The starting design was a 65-residue helical minibinder against a RelE/ParE family toxin from a type II toxin-antitoxin system of Aeromonas.

Target sequence: MSNLKIETANNQVVKCLRDLPEWVGQQFMVELESIASGHQPSMEIEHLTSVGKGVIELKINGRPAYRCVYTTKIEGKIVILHAFKKTKNGPDVHNCDVAKQRLKNL

Starting binder: MISRREFLRRLARRYGLPRSVERALLRYFRRRGVRPEEFASIEPSFSRDMTSSEVVRAALEVLRR

This is the structural model for those sequences.
């Protein structure tokens, strides 16, 4: 069984990942590689049903906290939609809208 | 024969990996089932002049096998 291919939705997602502290981006990439090989997420997750079916948010908790949003909508792939530093408690409408727009453009 | 934890501890010390990244790799090594017997075959993937980013990439390529 082949591993899923990890892609970013567009070049803006690449920038989002680069804007994270290096160790944060590395943790997300290690996790996504594990998931792509068929393992369940080891990080805390949230299913972002308001963004779309099959959209999952990975969480690195702390102060500051970080998030990485991906989808399995495209067969054989994990597509990263967004990555960001959590700046507010509670719902993050802006970042969900960003992820939703990128999901629509797949 | 050293444990997965000790192998990754040594790798992290040698290349300056943060503890959070070391722990993430350890979790993946454990889930992938990398056995201590495999460390001798894995070690050539890590050359002496790698950056921490290159080390993480090399480790992930090993885990894909």
């Amino acid at each position: 069984m082949s591993n899923l291919k990890i892609e970013t939705a567009n070049n803006q997602v690449v920038k989002c990942l680069r804007d994270l502290p290096e160790w944060v981006g590395q943790q997300f990439m290690v996790e996504l590689e594990s998931i792509a090989s068929g393992h369940q997420p080891s990080m805390e997750i949230e299913h972002l049903t308001s963004v779309g079916k099959g959209v999952i948010e990975l969480k690195i908790n702390g102060r500051p906290a970080y998030r990485c949003v991906y989808t399995t909508k495209i067969e054989g792939k994990i597509v990263i939609l967004h990555a960001f530093k959590k700046t507010k408690n509670g719902p993050d409408v802006h970042n969900c809208d960003v992820a939703k727009q990128r999901l629509k453009n797949l | 024969m050293i444990s997965r934890r000790e192998f990754l501890r040594r790798l992290a010390r040698r290349y300056g990996l943060p503890r959070s990244v070391e722990r993430a790799l350890l979790r993946y090594f454990r889930r992938r089932g990398v056995r201590p017997e495999e460390f001798a075959s894995i070690e050539p993937s890590f050359s002496r002049d790698m950056t921490s980013s290159e080390v993480v990439r090399a480790a992930l390529e090993v885990l894909r096998r």

The binder's second helix lay along a target helix, with V21, A24, L25 and Y28 covering a patch that ran from target W23 through V30 to S37. Binder P18 and S20 sat at one end, while R27 and R31 reached a target loop at the other. The binder's fourth helix added V56, L60 and R64 alongside. All structures and binding changes here were computed from predicted interfaces, not measured. Each round made replacements in the best design so far, called the template.

## Round 1: Y28E and L60F

Following Y28E and L60F, the binder was predicted to bind far less tightly. Y28 had rested against target V30, E33 and S34, hydrogen bonding to S37 and the E33 backbone, while binder L60 also covered target V30 and E33. The variant could not be placed reliably. A carboxylate near target E33 may have been repelled, or the phenylalanine may have crowded the patch.

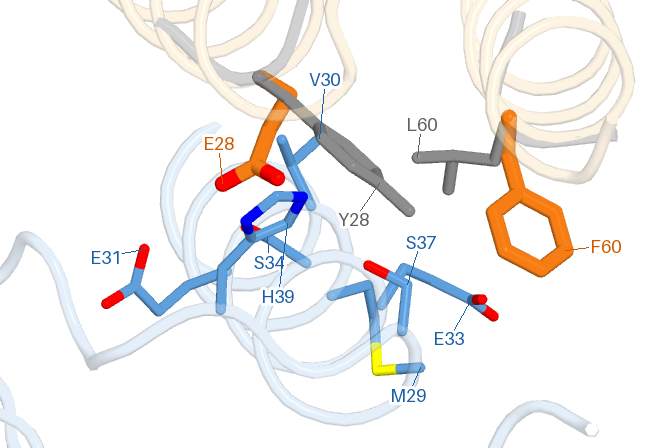
Y28E and L60F overlaid on the template's pose near target V30, E33, S34 and S37, with old side chains gray, new ones orange and target residues blue. The close-ups each come from a single predicted structure, whose polar contacts are dashed; some don't hold up in repeat predictions, and the text doesn't count them.

## Round 2: S20M and S52Y

Carrying S20M and S52Y, the design was expected to be a far weaker binder than the template. S20 had hydrogen bonded to target Q27, and S52, on the binder's fourth helix, had grazed target E22 and Q26. No convincing complex emerged. Both replacements added considerable bulk, and either could have held the helices apart.

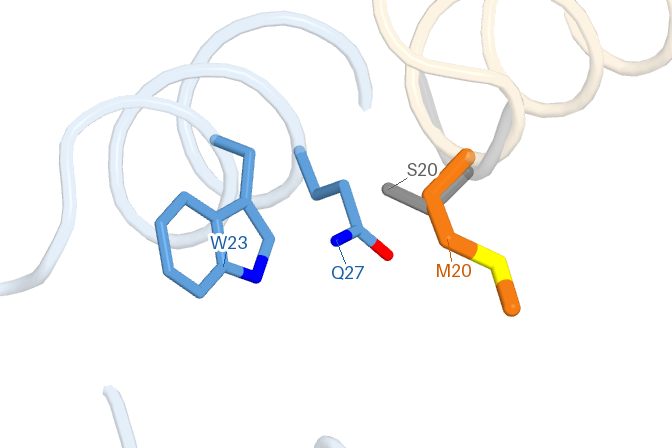
S20M overlaid on the template's pose, beside target W23 and Q27.

## Round 3: S20V and R27A

The S20V and R27A variant was modelled as a much weaker binder. Valine replaced the hydroxyl that had bonded to target Q27 with a branched group less suited to a helix, and alanine removed the long side chain that had reached target S42. With the new pose uncertain, neither could be singled out.

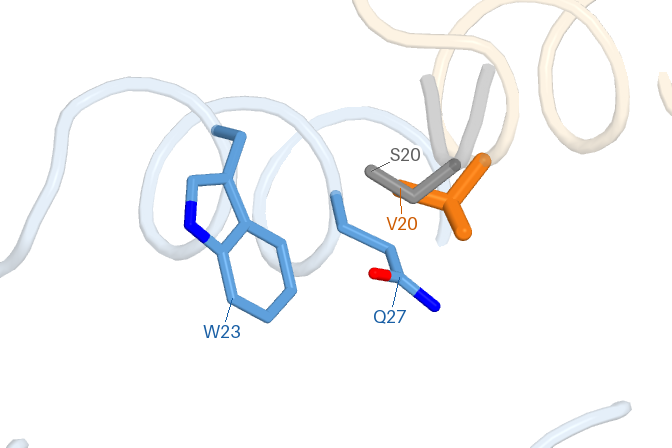
S20V with target W23 and Q27.

## Round 4: R32M and R64M

Introduced into the template, R32M and R64M produced a predicted loss in binding. On the second helix, R32 had only brushed target H39, whereas M32 settled against target S37. R64 had formed a salt bridge with target E33, but M64 merely skimmed target N3 and E33. Binder Y28 also lost its hydrogen bond to the target backbone. Losing the charge pair was a plausible cause, though it was not tested alone.

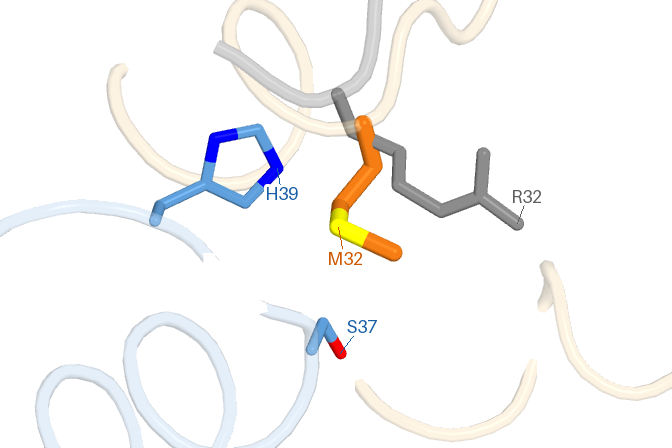
R32M with target S37 and H39.

## Round 5: P18G and V21I

The P18G and V21I variant showed sharply reduced binding in the prediction. P18, in the loop before the second helix, and V21 had both leaned on target W23, with V21 also meeting target Q26. No dependable pose was found. Glycine may have loosened the loop and uncovered the tryptophan, or isoleucine may have overfilled a snug site.

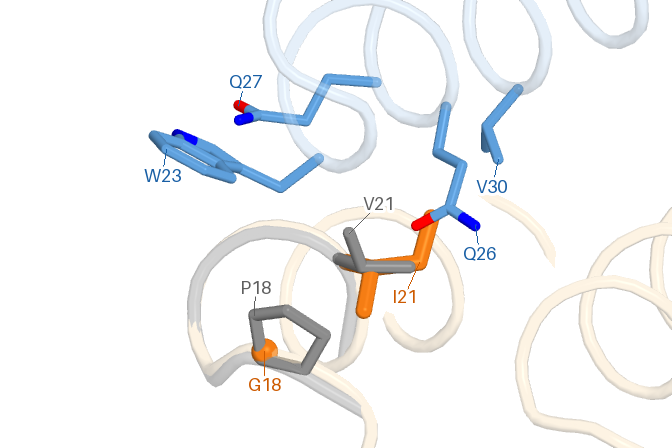
P18G and V21I overlaid on the template's pose, near target W23, Q26, Q27 and V30.

## Round 6: R27W and L60F

The R27W and L60F variant was computed to engage the target far less strongly than the template did. Rigid rings replaced the arginine beside target S42 and the leucine over target V30 and E33, and the binder's position became uncertain. L60F had now appeared in two large losses, which cast suspicion on it, but each time it had a partner.

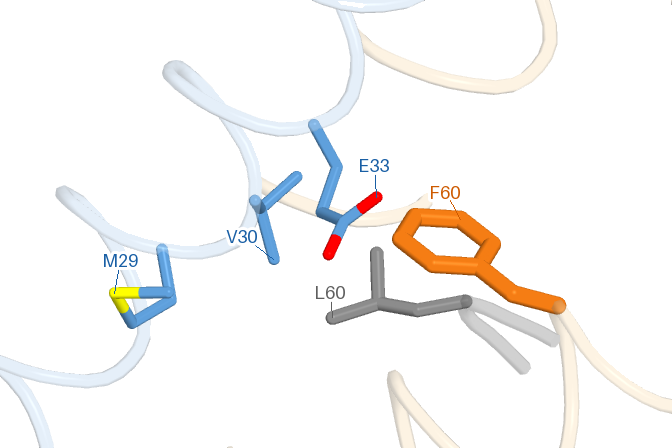
L60F overlaid on the template's pose, near target M29, V30 and E33.

## Round 7: A24D and R31G

After A24D and R31G, the binder was expected to hold the target much less tightly. A24 had sat against target V30, while R31 lay along target H39 and hydrogen bonded to the Q40 backbone. The new contacts could not be trusted, but both changes looked costly: aspartate put a charge against a hydrophobic side chain, and glycine removed a link to the target loop.

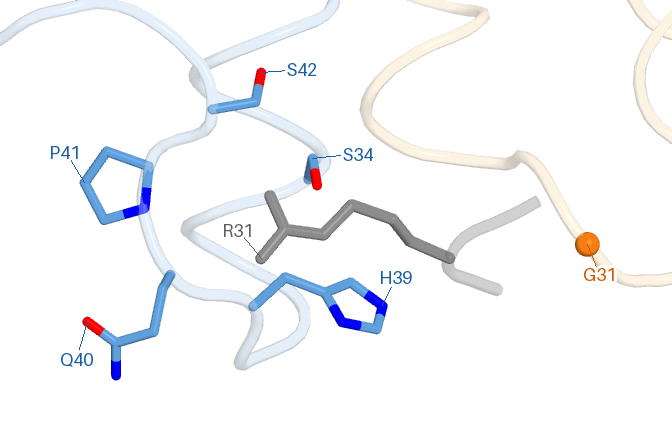
R31G overlaid on the template's pose, near target H39, Q40, P41 and S42.

## Round 8: Y28F

With Y28F alone, predicted binding was about the same, and the template was kept. The hydrogen bonds to target S37 and the E33 backbone disappeared, yet the ring still lay against target V30, E33, S34 and S37. This suggested that the ring's packing mattered more than its hydroxyl, perhaps because interface hydrogen bonds often just replace bonds to water.

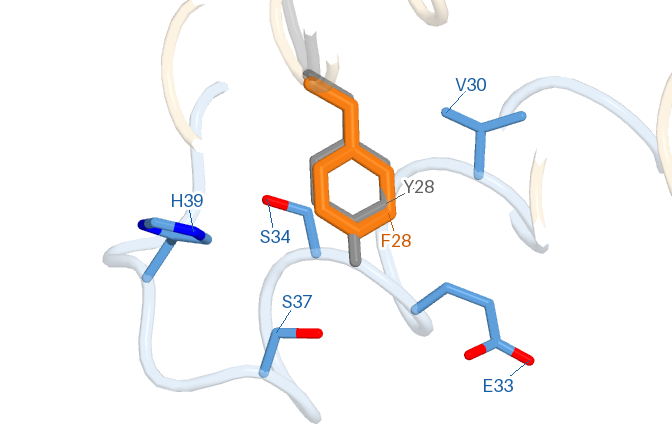
Y28F with target V30, E33, S34, S37 and H39.

## Round 9: S52M and V56S

The S52M and V56S variant was a far weaker binder in the model, with no reliable placement. Both sites were on the fourth helix, where S52 had lightly touched target E22 and Q26, and V56 had pressed against that same glutamine. Methionine may have been too large, or serine too small and polar to stand in for valine.

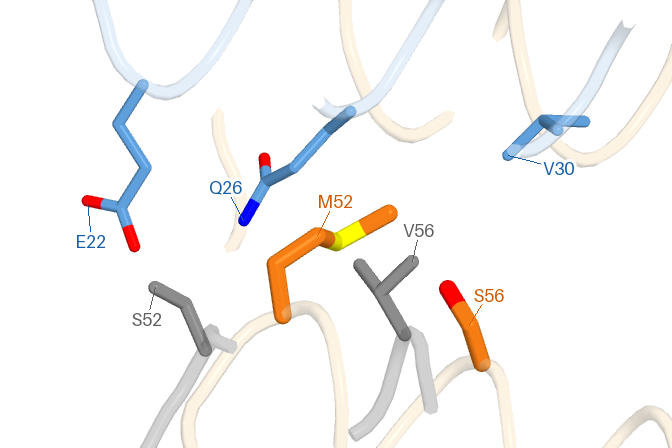
S52M and V56S overlaid on the template's pose, near target E22, Q26 and V30.

## Round 10: R31T

Placed in the template, R31T produced a large predicted loss in binding, attributable this time to a single replacement. No credible pose remained to inspect. Threonine was probably too short to lie along target H39 and reach the Q40 backbone as arginine had, and its branching may also have strained the second helix.

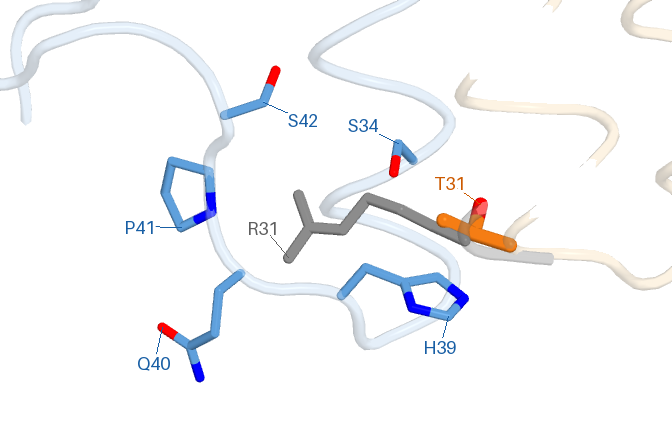
R31T with target S34, H39, Q40, P41 and S42.

## Round 11: S52N and S53L

The S52N and S53L variant showed greatly reduced computed binding. Both serines had made only glancing contact with target E22 and Q26, and the variant had no clear pose, so the contacts did not explain the size of the loss. Larger side chains, especially a greasy one, may have fitted this polar edge poorly.

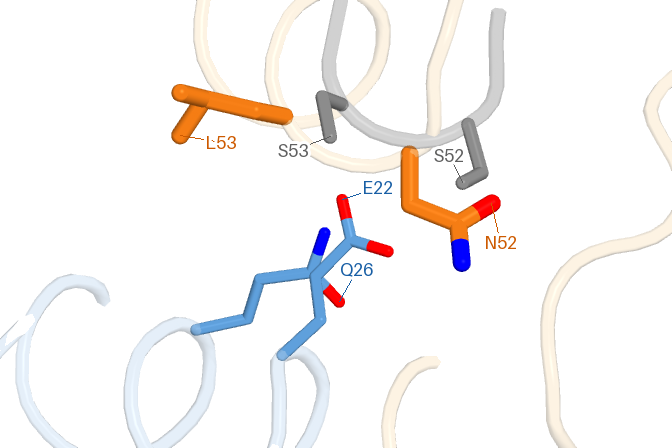
S52N and S53L overlaid on the template's pose, near target E22 and Q26.

## Round 12: S20A and Y28F

The S20A and Y28F variant was predicted to engage the target more strongly, and it became the template. A20 gave up the hydrogen bond to target Q27 but stayed against that residue, while F28 covered target V30, E33 and S34. Since Y28F alone had been neutral, the gain pointed to S20A, at least alongside F28. Alanine favors helices and is small, unlike the methionine and valine tried there earlier.

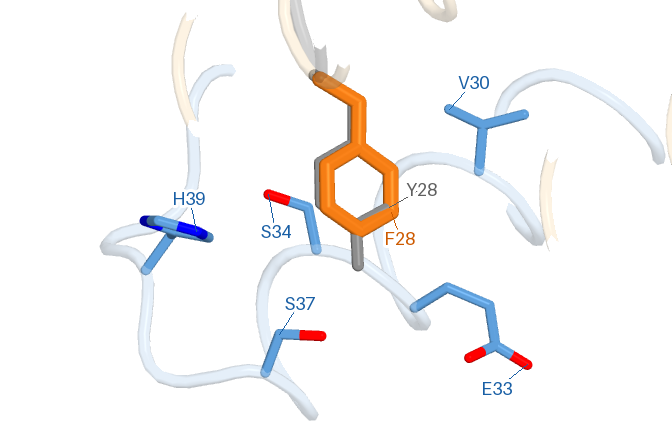
Y28F with target V30, E33, S34, S37 and H39.

## Round 13: R27Y and R31F

Following R27Y and R31F, modelled binding was far less tight. In the template, R27 had hydrogen bonded to target S42, and R31 had held target H39 and the Q40 backbone. The aromatic pair gave no trustworthy complex. Together with R31T, this suggested that the target loop suited a long, flexible hydrogen bond donor at binder position 31, though R27Y may have contributed.

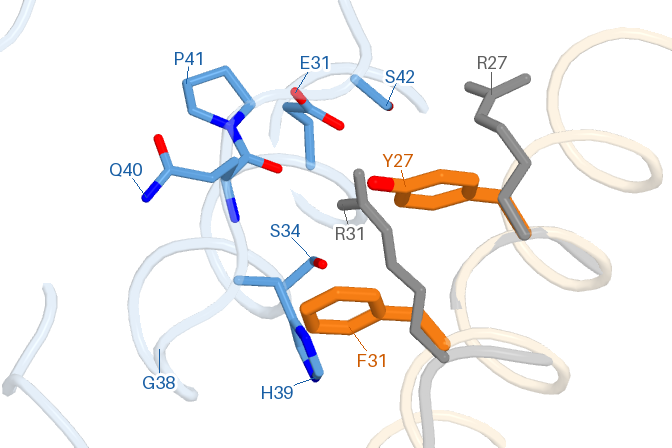
R27Y and R31F overlaid on the template's pose, near target H39, Q40, P41 and S42.

## Round 14: P18A

Carrying P18A, the design was expected to be a stronger binder, and the replacement was carried forward. A18 kept the contact with target W23. Elsewhere, binder A20 gained contact with that tryptophan, R27 settled against target S42, and S52 gained a hydrogen bond to target E22. Releasing proline's backbone constraint may have let the binder seat better, while retaining a methyl group that glycine had lacked.

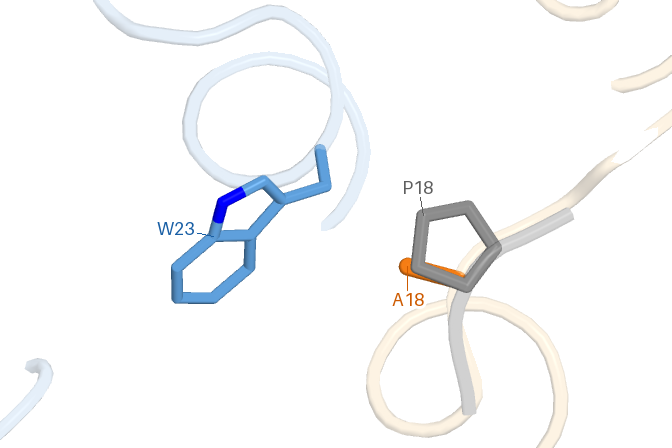
P18A with target W23.

## Round 15: D49G and S53D

The D49G and S53D variant was a stronger binder in the prediction and became the template. Loop position 49 had no lasting target contact before or after. S53 had hydrogen bonded to target E22, whereas D53 bonded to target Q26 and sat close to E22's like charge. That trade did not obviously explain a gain. Glycine may have relaxed the loop, but neither replacement was isolated.

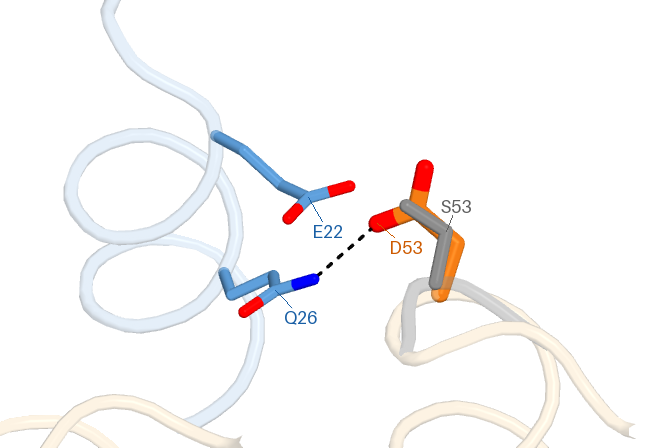
S53D with target E22 and Q26.

## Round 16: R65Q

Introduced into the template, R65Q produced a large loss in computed binding. This last residue of the binder had made no persistent target contact, and the variant could not be positioned with confidence. The replacement removed a positive charge, but the contacts offered no explanation.

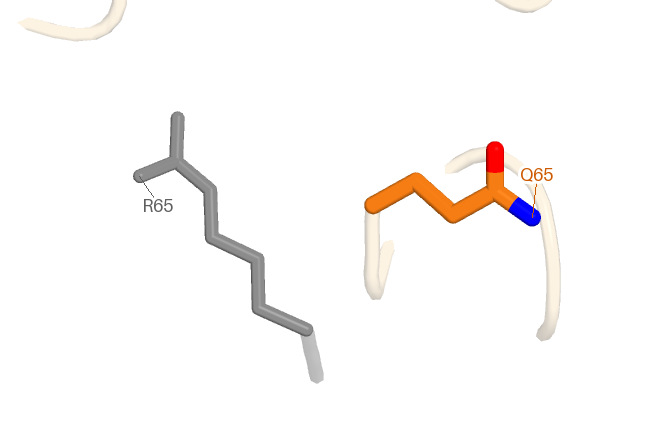
R65Q overlaid on the template's pose, with no target residue close enough to draw.

## Round 17: S41E

The S41E variant showed essentially unchanged predicted binding and was not kept. On the binder's third helix, neither serine nor glutamate made sustained contact with the target, consistent with a site outside the interface.

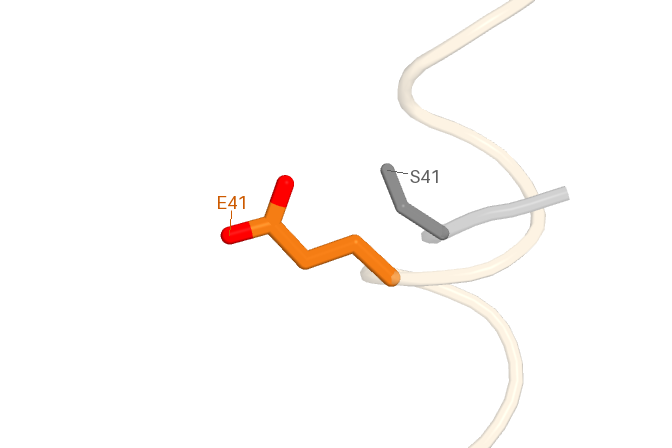
S41E, with no target residue close enough to draw.

## The final design and what the target favored

The best design came from round 15 and carried P18A, S20A, Y28F, D49G and S53D. It was predicted to bind far better than the start, with a confidently modelled interface.

Final binder: MISRREFLRRLARRYGLARAVERALLRFFRRRGVRPEEFASIEPSFSRGMTSDEVVRAALEVLRR

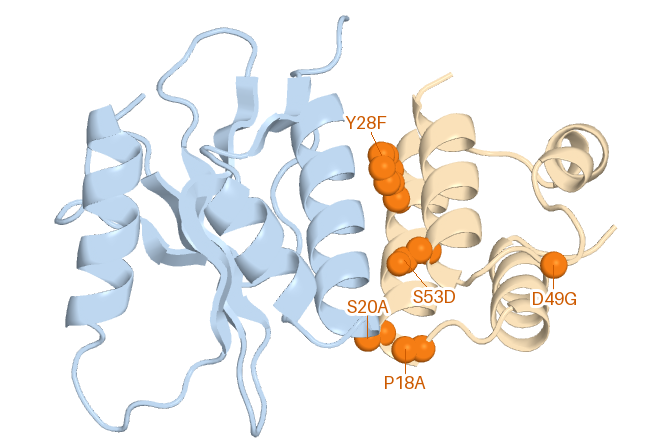
The final complex, with the target pale blue, the binder pale orange and side chains that differ from the start as orange spheres.

The predictions favored a compact nonpolar face along the target helix: alanines at binder positions 18 and 20, with V21, against target W23, and A24, L25 and L60 around target V30. Position 28 suited an aromatic ring beside target E33, S34 and S37, and its hydroxyl was dispensable.

Around that face they favored polar contacts. The best supported was binder R31, reaching target H39 and the Q40 backbone. R27 at target S42, V56 at target Q26 and the R64 salt bridge to target E33 also looked worth keeping, although they were only changed in pairs. Short polar side chains, S52 and D53, served beside target E22 and Q26.

The predictions argued directly against R31T and, for unclear reasons, R65Q. Less certainly, because those replacements came with partners, they argued against extra bulk at binder positions 20, 21, 52 and 60, leucine at 53, acids at 24 and 28, aromatics at 27 and 31, and glycine at 18.